Designing a minibinder for a Bacteroidota response regulator

The site on this Bacteroidota response regulator posed a mixed chemical problem: exposed aliphatic and aromatic side chains lay beside acidic residues and lysines, so a binder had to cover greasy surface while accommodating nearby charges.

Target sequence: MLIINDKVLTTCKVTDDMKSILLVDDEKVFVDGLKLLLEKHGFLVTTASNGEEGLAAFFSKPFDLVITDIRMPGNNGLQLISDVRKRNDRVKILAMSGGGYIPADDYLRISKLFGADRILSKPFLFDQLLEEINALIPN

Starting binder, 73 residues: MSLEELLREFGLEGLDERELRREFRKEFRRFIRDLREGRVSKRKKRLMKNLMEQMPPELMPPGFKMIMKELFD

Backbone model:
């Protein structure tokens, strides 16, 4: 009879195996809802409401993926992508955009130039978001 | 339930359009927080679903349809 502490590791480890996402968007209702949905699908989600808060969160702990809206007030989203990429050229970055005066497609093309790995235009289906996430940080 | 009765259940009655947009956002955020913490009854879920189905779409925040679909289906 060989007994290993596998059960203890399983009980304690839930967060250690989860992919970690930094979600940045100034629309608090959207962020709250999306966080809940992503957590139900097994992701650890940290949220921020602007680029400055997002960058601070990015420096506080490691993330597998940064998801950021690029059309936040003050161009904070594009600056965030640039600042994250200057620090870490390997973290995955998914840019999203919707609403406002500047067409979303133009902002999405610009975000690729600033270093985003993928782009997603709002509105999108949650399954579309999951497909992009799984492509960027496969399990 | 009528829209008026649903608004009363959430304390949103008697508001103009601008006030309703603001207060509904706050109520929805509270609802999401309570769902995450396991403190929402089946009745409260049904009431929120009905409210959102009857609210004019222009009062909804961006991405609302996606969130609703995933929360209640």

Every structure and binding outcome here was computed, and none was measured. Each design was made from the best one so far, called the template. Substitutions always refer to the binder, and the residues it touched belong to the target.

The first design was R25G/L35T, in helix 2. R25 had formed a salt bridge with target E27 and rested on V29, while L35 lay against target L36. Predicted affinity decreased. No reliable complex emerged, perhaps because both replacements offered less nonpolar surface and suited a helix less well.

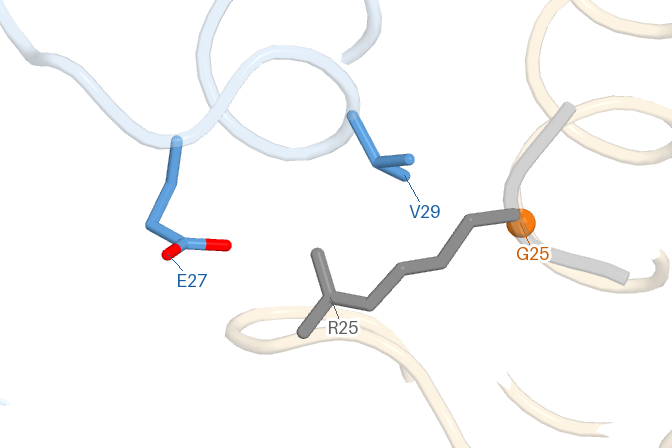
R25G near target E27 and V29, with the old side chain gray, the new one orange and target residues blue. The close-ups each come from a single predicted structure, whose polar contacts are dashed; the description keeps to bonds found in a majority of the models.

Next came R36Q/P62G/E70D. R36 in helix 2 had paired with target E39, loop residue P62 grazed E27 and F30, and E70 in helix 4 leaned on L37 and F126. Predicted affinity decreased sharply, and the binding mode was uncertain. Losing the charge pair was one possible cause.

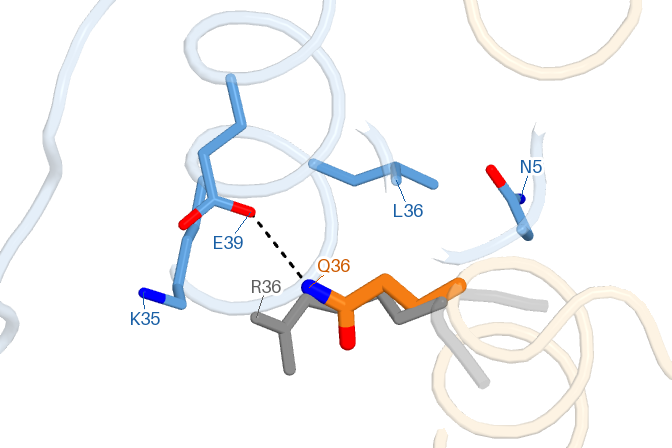
R36Q with target K35, L36 and E39.

R36K/P61D/I67T changed the same arginine, a loop proline that brushed target E27, and a helix 4 isoleucine seated on F30 and G33. The combination was expected to reduce affinity greatly. No dependable pose was found, but an acid near E27 and a hydroxyl against F30 both looked unfavorable.

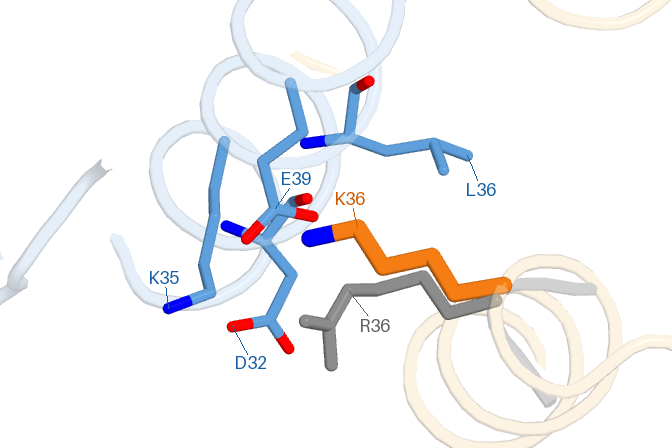
R36K overlaid on the template's pose, near target D32, K35, L36 and E39.

R25F/R36L/E70Q replaced the partners of target E27 and E39, along with the glutamate lying on L37 and F126. Predicted affinity fell steeply. The binder could not be placed reliably, possibly because hydrophobic side chains could not replace the salt bridges.

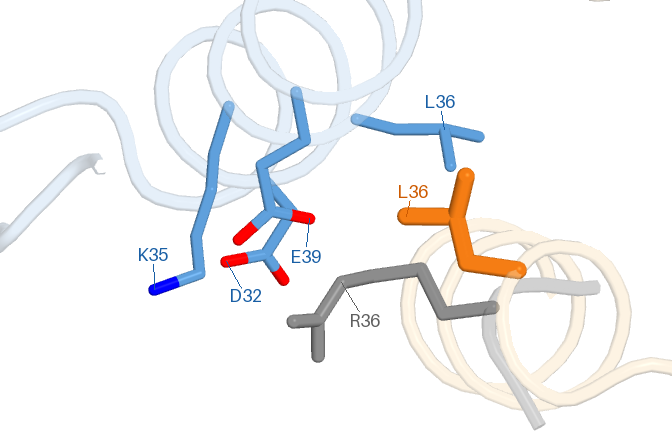
R36L overlaid on the template's pose, near target K35, L36 and E39.

In R25V/F28Q/L71V, binder R25 and F28 had both covered target V29, while L71 in helix 4 touched L36. Predicted affinity was about unchanged. Q28 still met V29, V25 only grazed it, and V71 had no steady partner. The salt bridge to E27 therefore seemed dispensable here.

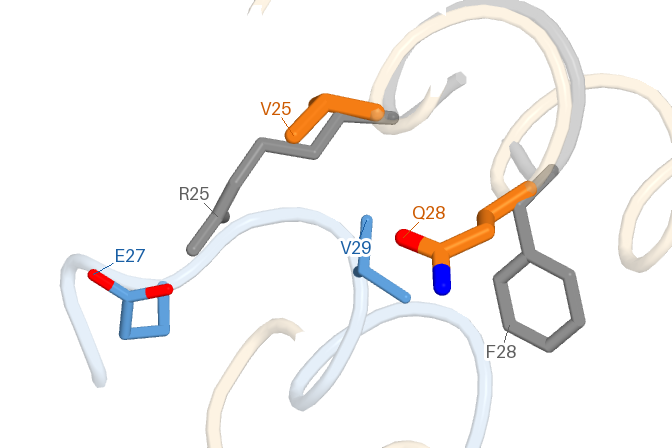
R25V and F28Q beside target E27 and V29.

R25D/G63W/M66W altered the partner of target E27, a loop glycine skimming F30, and a helix 4 methionine nestled among F30, F124, L125 and F126. Predicted affinity decreased greatly, with no trustworthy pose. Repulsion from E27 or crowding by the tryptophans could have been responsible.

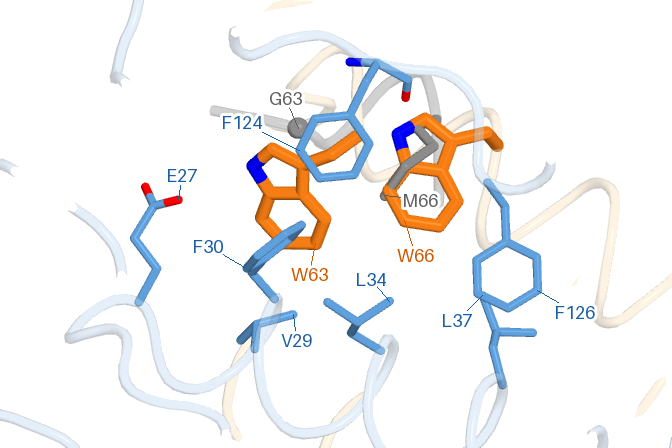
M66W and G63W near target F30, F124 and F126.

R29W/I32W/E70I followed. In helix 2, R29 had paired with target D32 and I32 sat against D32 and L36, while E70 touched L37 and F126. This set was expected to reduce affinity severely. Its placement was unresolved, though the bulky rings may not have fitted against the target helix.

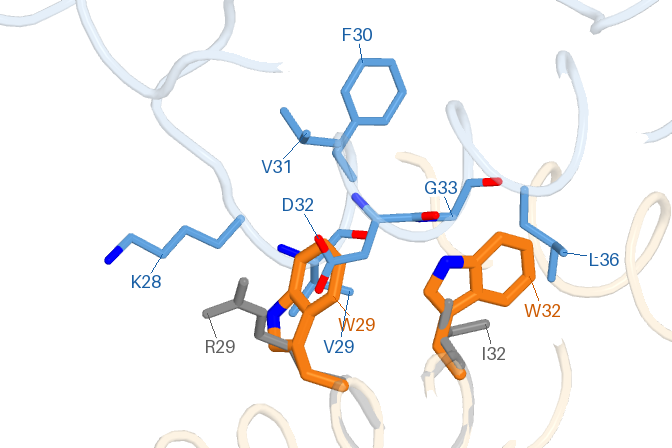
R29W and I32W overlaid on the template's pose, near target V29, D32, G33 and L36.

S41T/I67M changed a loop serine without a steady partner and the isoleucine on target F30 and G33. Predicted affinity increased, and this became the template. T41 made no lasting contact, M67 only brushed V29 and G33, and binder M66 traded L125 for L34. These contacts did not clearly explain the gain.

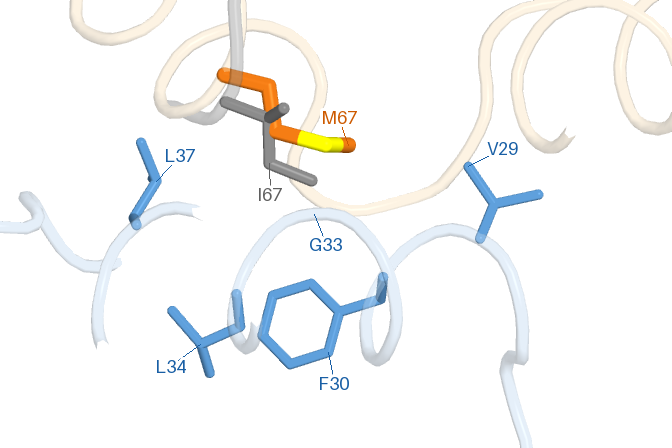
I67M among target V29, F30, G33 and L34.

In F28M/P62R, the phenylalanine had rested on target V29 and the proline on E27. The pair was expected to enhance affinity and was carried forward. M28 kept V29, while R62 formed salt bridges with target D25, D26 and D69 and a backbone hydrogen bond to E27, despite nearby K122. Binder P61, F64 and M67 also gained packing. Charge complementarity plausibly helped, although neither substitution was tested alone.

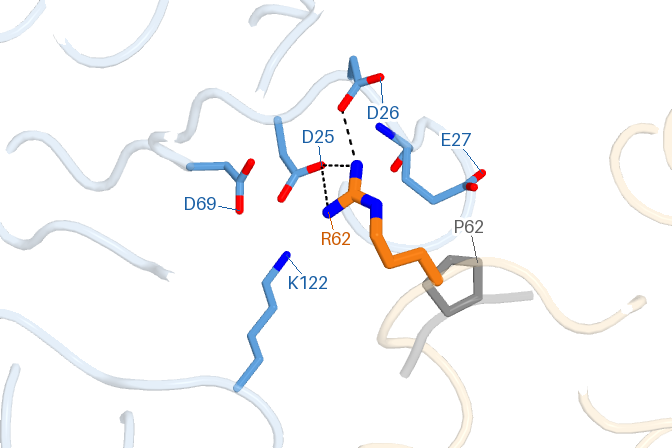
P62R with target D25, D26, E27, D69 and K122.

P61L/R62D replaced that arginine and the proline lying on target E27 and V29. Predicted affinity dropped sharply, leaving no credible pose. Either an acid facing acids or a loop deprived of proline's rigidity might have explained it.

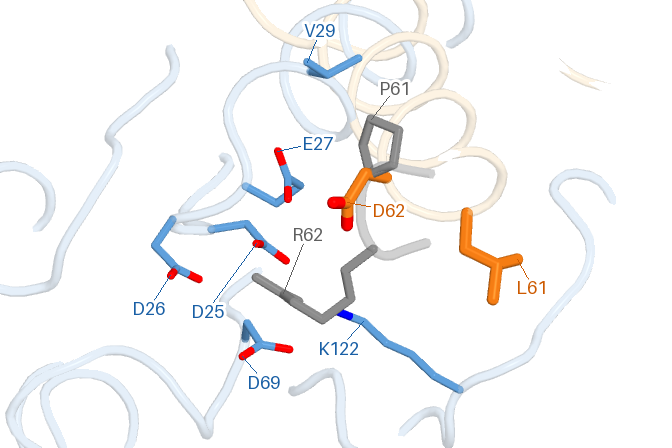
R62D and P61L overlaid on the template's pose, near target D25, D26, E27 and V29.

P61Q/L71S changed the same proline and the leucine now resting on target L37. A large decrease in predicted affinity followed. The complex was poorly defined, and a looser loop and lost hydrophobic cover were both candidate causes.

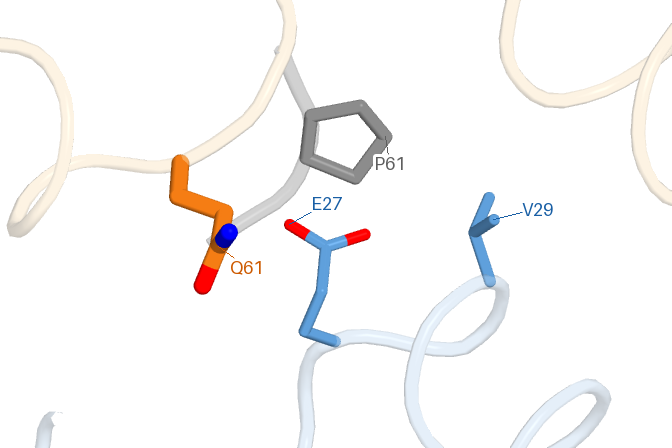
P61Q overlaid on the template's pose, beside target E27 and V29.

Q54A/R62D altered a helix 3 glutamine with no steady contact and the arginine in the target's acidic cluster. Predicted affinity stayed about level, and the template was kept. A54 found no partner, and D62 merely grazed E27 and F30. Surprisingly, the salt bridges appeared expendable, which cast suspicion on P61L in the earlier pairing.

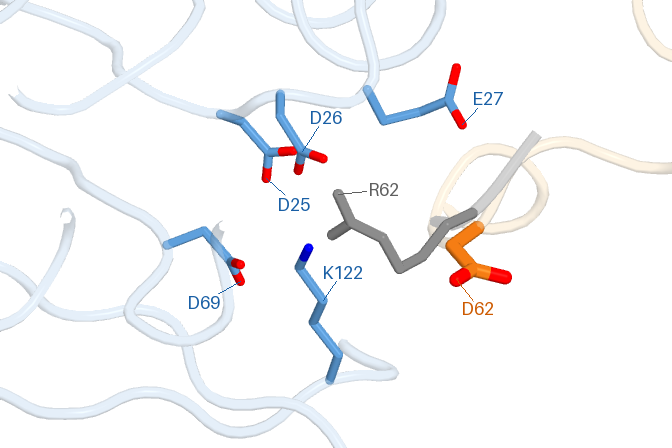
R62D with target D25, D26, E27 and D69.

M66A/M67I/E70P reworked helix 4, where M66 had touched target F124, M67 covered F30, G33, L34 and L37, and E70 lay on L37 and F126 near D127. Predicted affinity increased, giving a new template. A66 lightly skimmed the target from P123 to F126, the restored I67 met F30, L34 and F124, and P70 kept L37. A smaller neighbor may have let isoleucine settle differently, and removing the glutamate may have eased repulsion from D127.

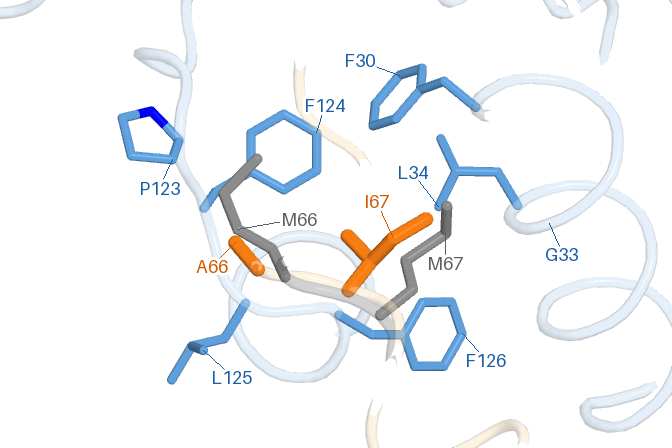
M67I and M66A near target F30, L34, F124 and F126.

R29E/R62K changed the arginine paired with target D32 and the one bridging D25 and D26. This was expected to reduce affinity greatly. E29 still touched K28 and V29 but lost its salt bridge, K62 hydrogen bonded to the backbone of target G98, and binder I32 slid from L36 toward V29. Since position 62 had tolerated aspartate, charge reversal at 29 seemed the likelier cause.

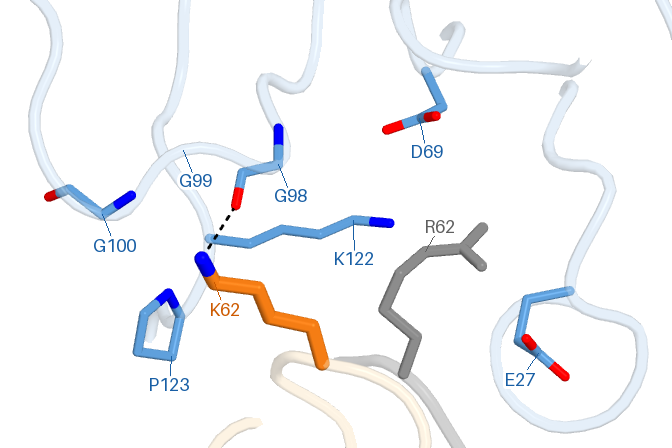
R62K near target E27, D69, G98 and K122.

In I32P/L71M, the isoleucine had covered target D32, G33 and L36, and the leucine L36 and L37. Predicted affinity decreased steeply. No convincing complex formed in the model, plausibly because proline disrupted helix 2 at the heart of its contact face.

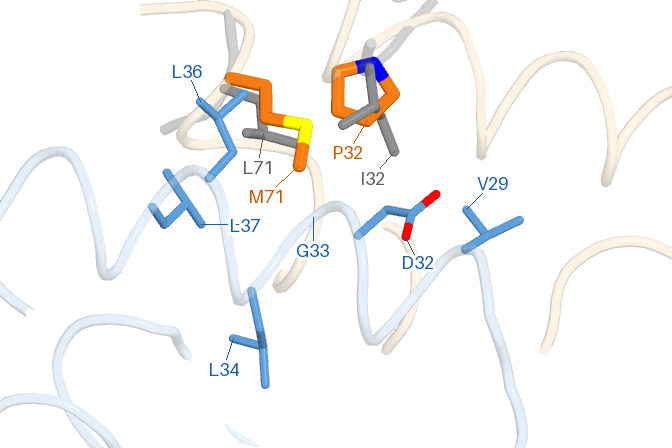
I32P and L71M overlaid on the template's pose, near target D32, G33, L36 and L37.

R36K/I67V changed the partner of target E39 and the isoleucine on F30, L34 and F124. Predicted affinity held roughly steady, so the template stayed. K36 preserved the salt bridge, and V67 touched F30, F124 and F126, with a hydrogen bond between its backbone and that of F124. Binder R62 lost its salt bridges. Retaining charge at 36 and hydrophobicity at 67 apparently sufficed.

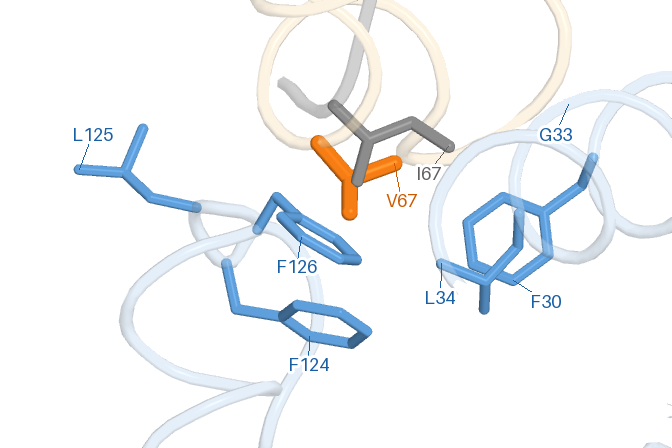
I67V among target F30, L34, F124 and F126.

A66L/L71V replaced the alanine skimming target P123 to F126 and the leucine on L36 and L37. Expected affinity was essentially unchanged, and neither substitution was kept. L66 settled against P123, F124 and L125, but V71 only brushed L37, and binder R62 lost its salt bridges and hydrogen bond. Gains and losses may have cancelled.

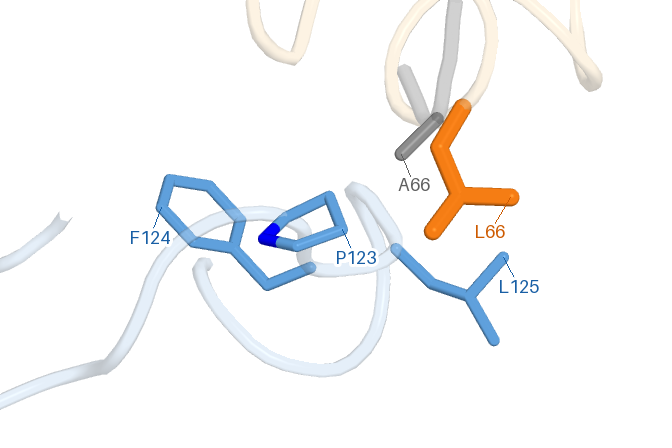
A66L beside target P123, F124 and L125.

R36L/A66T changed that alanine and the arginine that lay on target L36 and paired with E39. Predicted affinity decreased greatly, without a reliable pose. Lost charge at 36 was the likelier reason, since position 66 had accepted several sizes, though threonine's polarity could also have mattered.

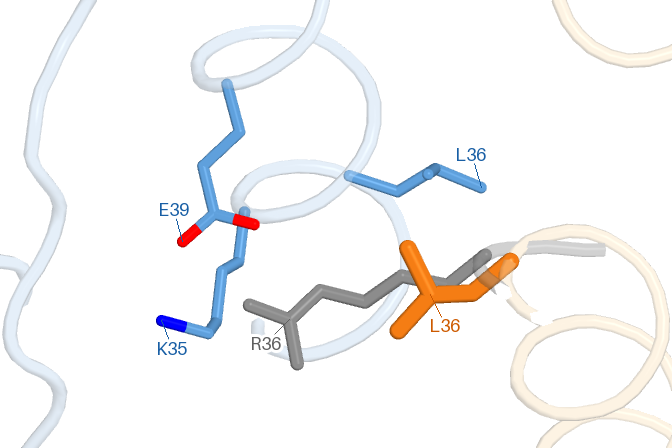
R36L with target K35, L36 and E39.

I32H/P61W replaced the isoleucine over target D32, G33 and L36 and the proline against E27 and V29. The pair was expected to reduce affinity severely. The binding geometry remained uncertain, but either aromatic ring might have been hard to accommodate.

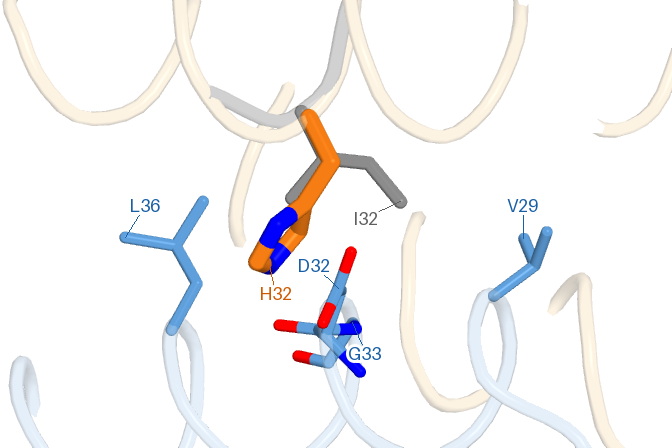
I32H overlaid on the template's pose, near target V29, D32, G33 and L36.

The best design overall was the template produced by M66A/M67I/E70P. It differed from the start by F28M/S41T/P62R/M66A/E70P and had far higher predicted affinity, with a confidently modelled interface.

Final sequence: MSLEELLREFGLEGLDERELRREFRKEMRRFIRDLREGRVTKRKKRLMKNLMEQMPPELMPRGFKAIMKPLFD

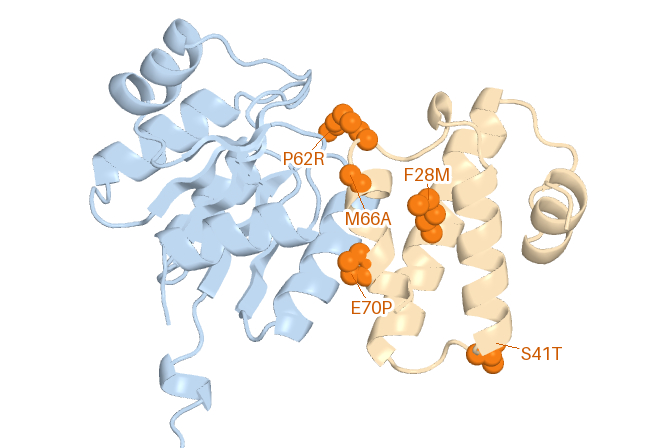
The final complex, with the target pale blue, the binder pale orange and side chains that differ from the start as orange spheres.

The predictions favored a hydrophobic center edged with positive charge. On the binder, that meant isoleucine at 32 against target G33 and L36, and a nonpolar residue at 67 near F30, supported by M28, L35, F64, P70 and L71. At the edge, they favored arginine at 29 facing target D32, arginine or lysine at 36 facing E39, and proline at 61. Arginine at 62 complemented the acidic cluster but was not essential, while positions 25, 28, 66 and 71 allowed some variety.

The predictions disfavored designs with rings at binder position 32, threonine at 67, no positive charge at 29 or 36, or any of the tested replacements for P61. Because substitutions always came in combinations, each of these preferences remained an inference.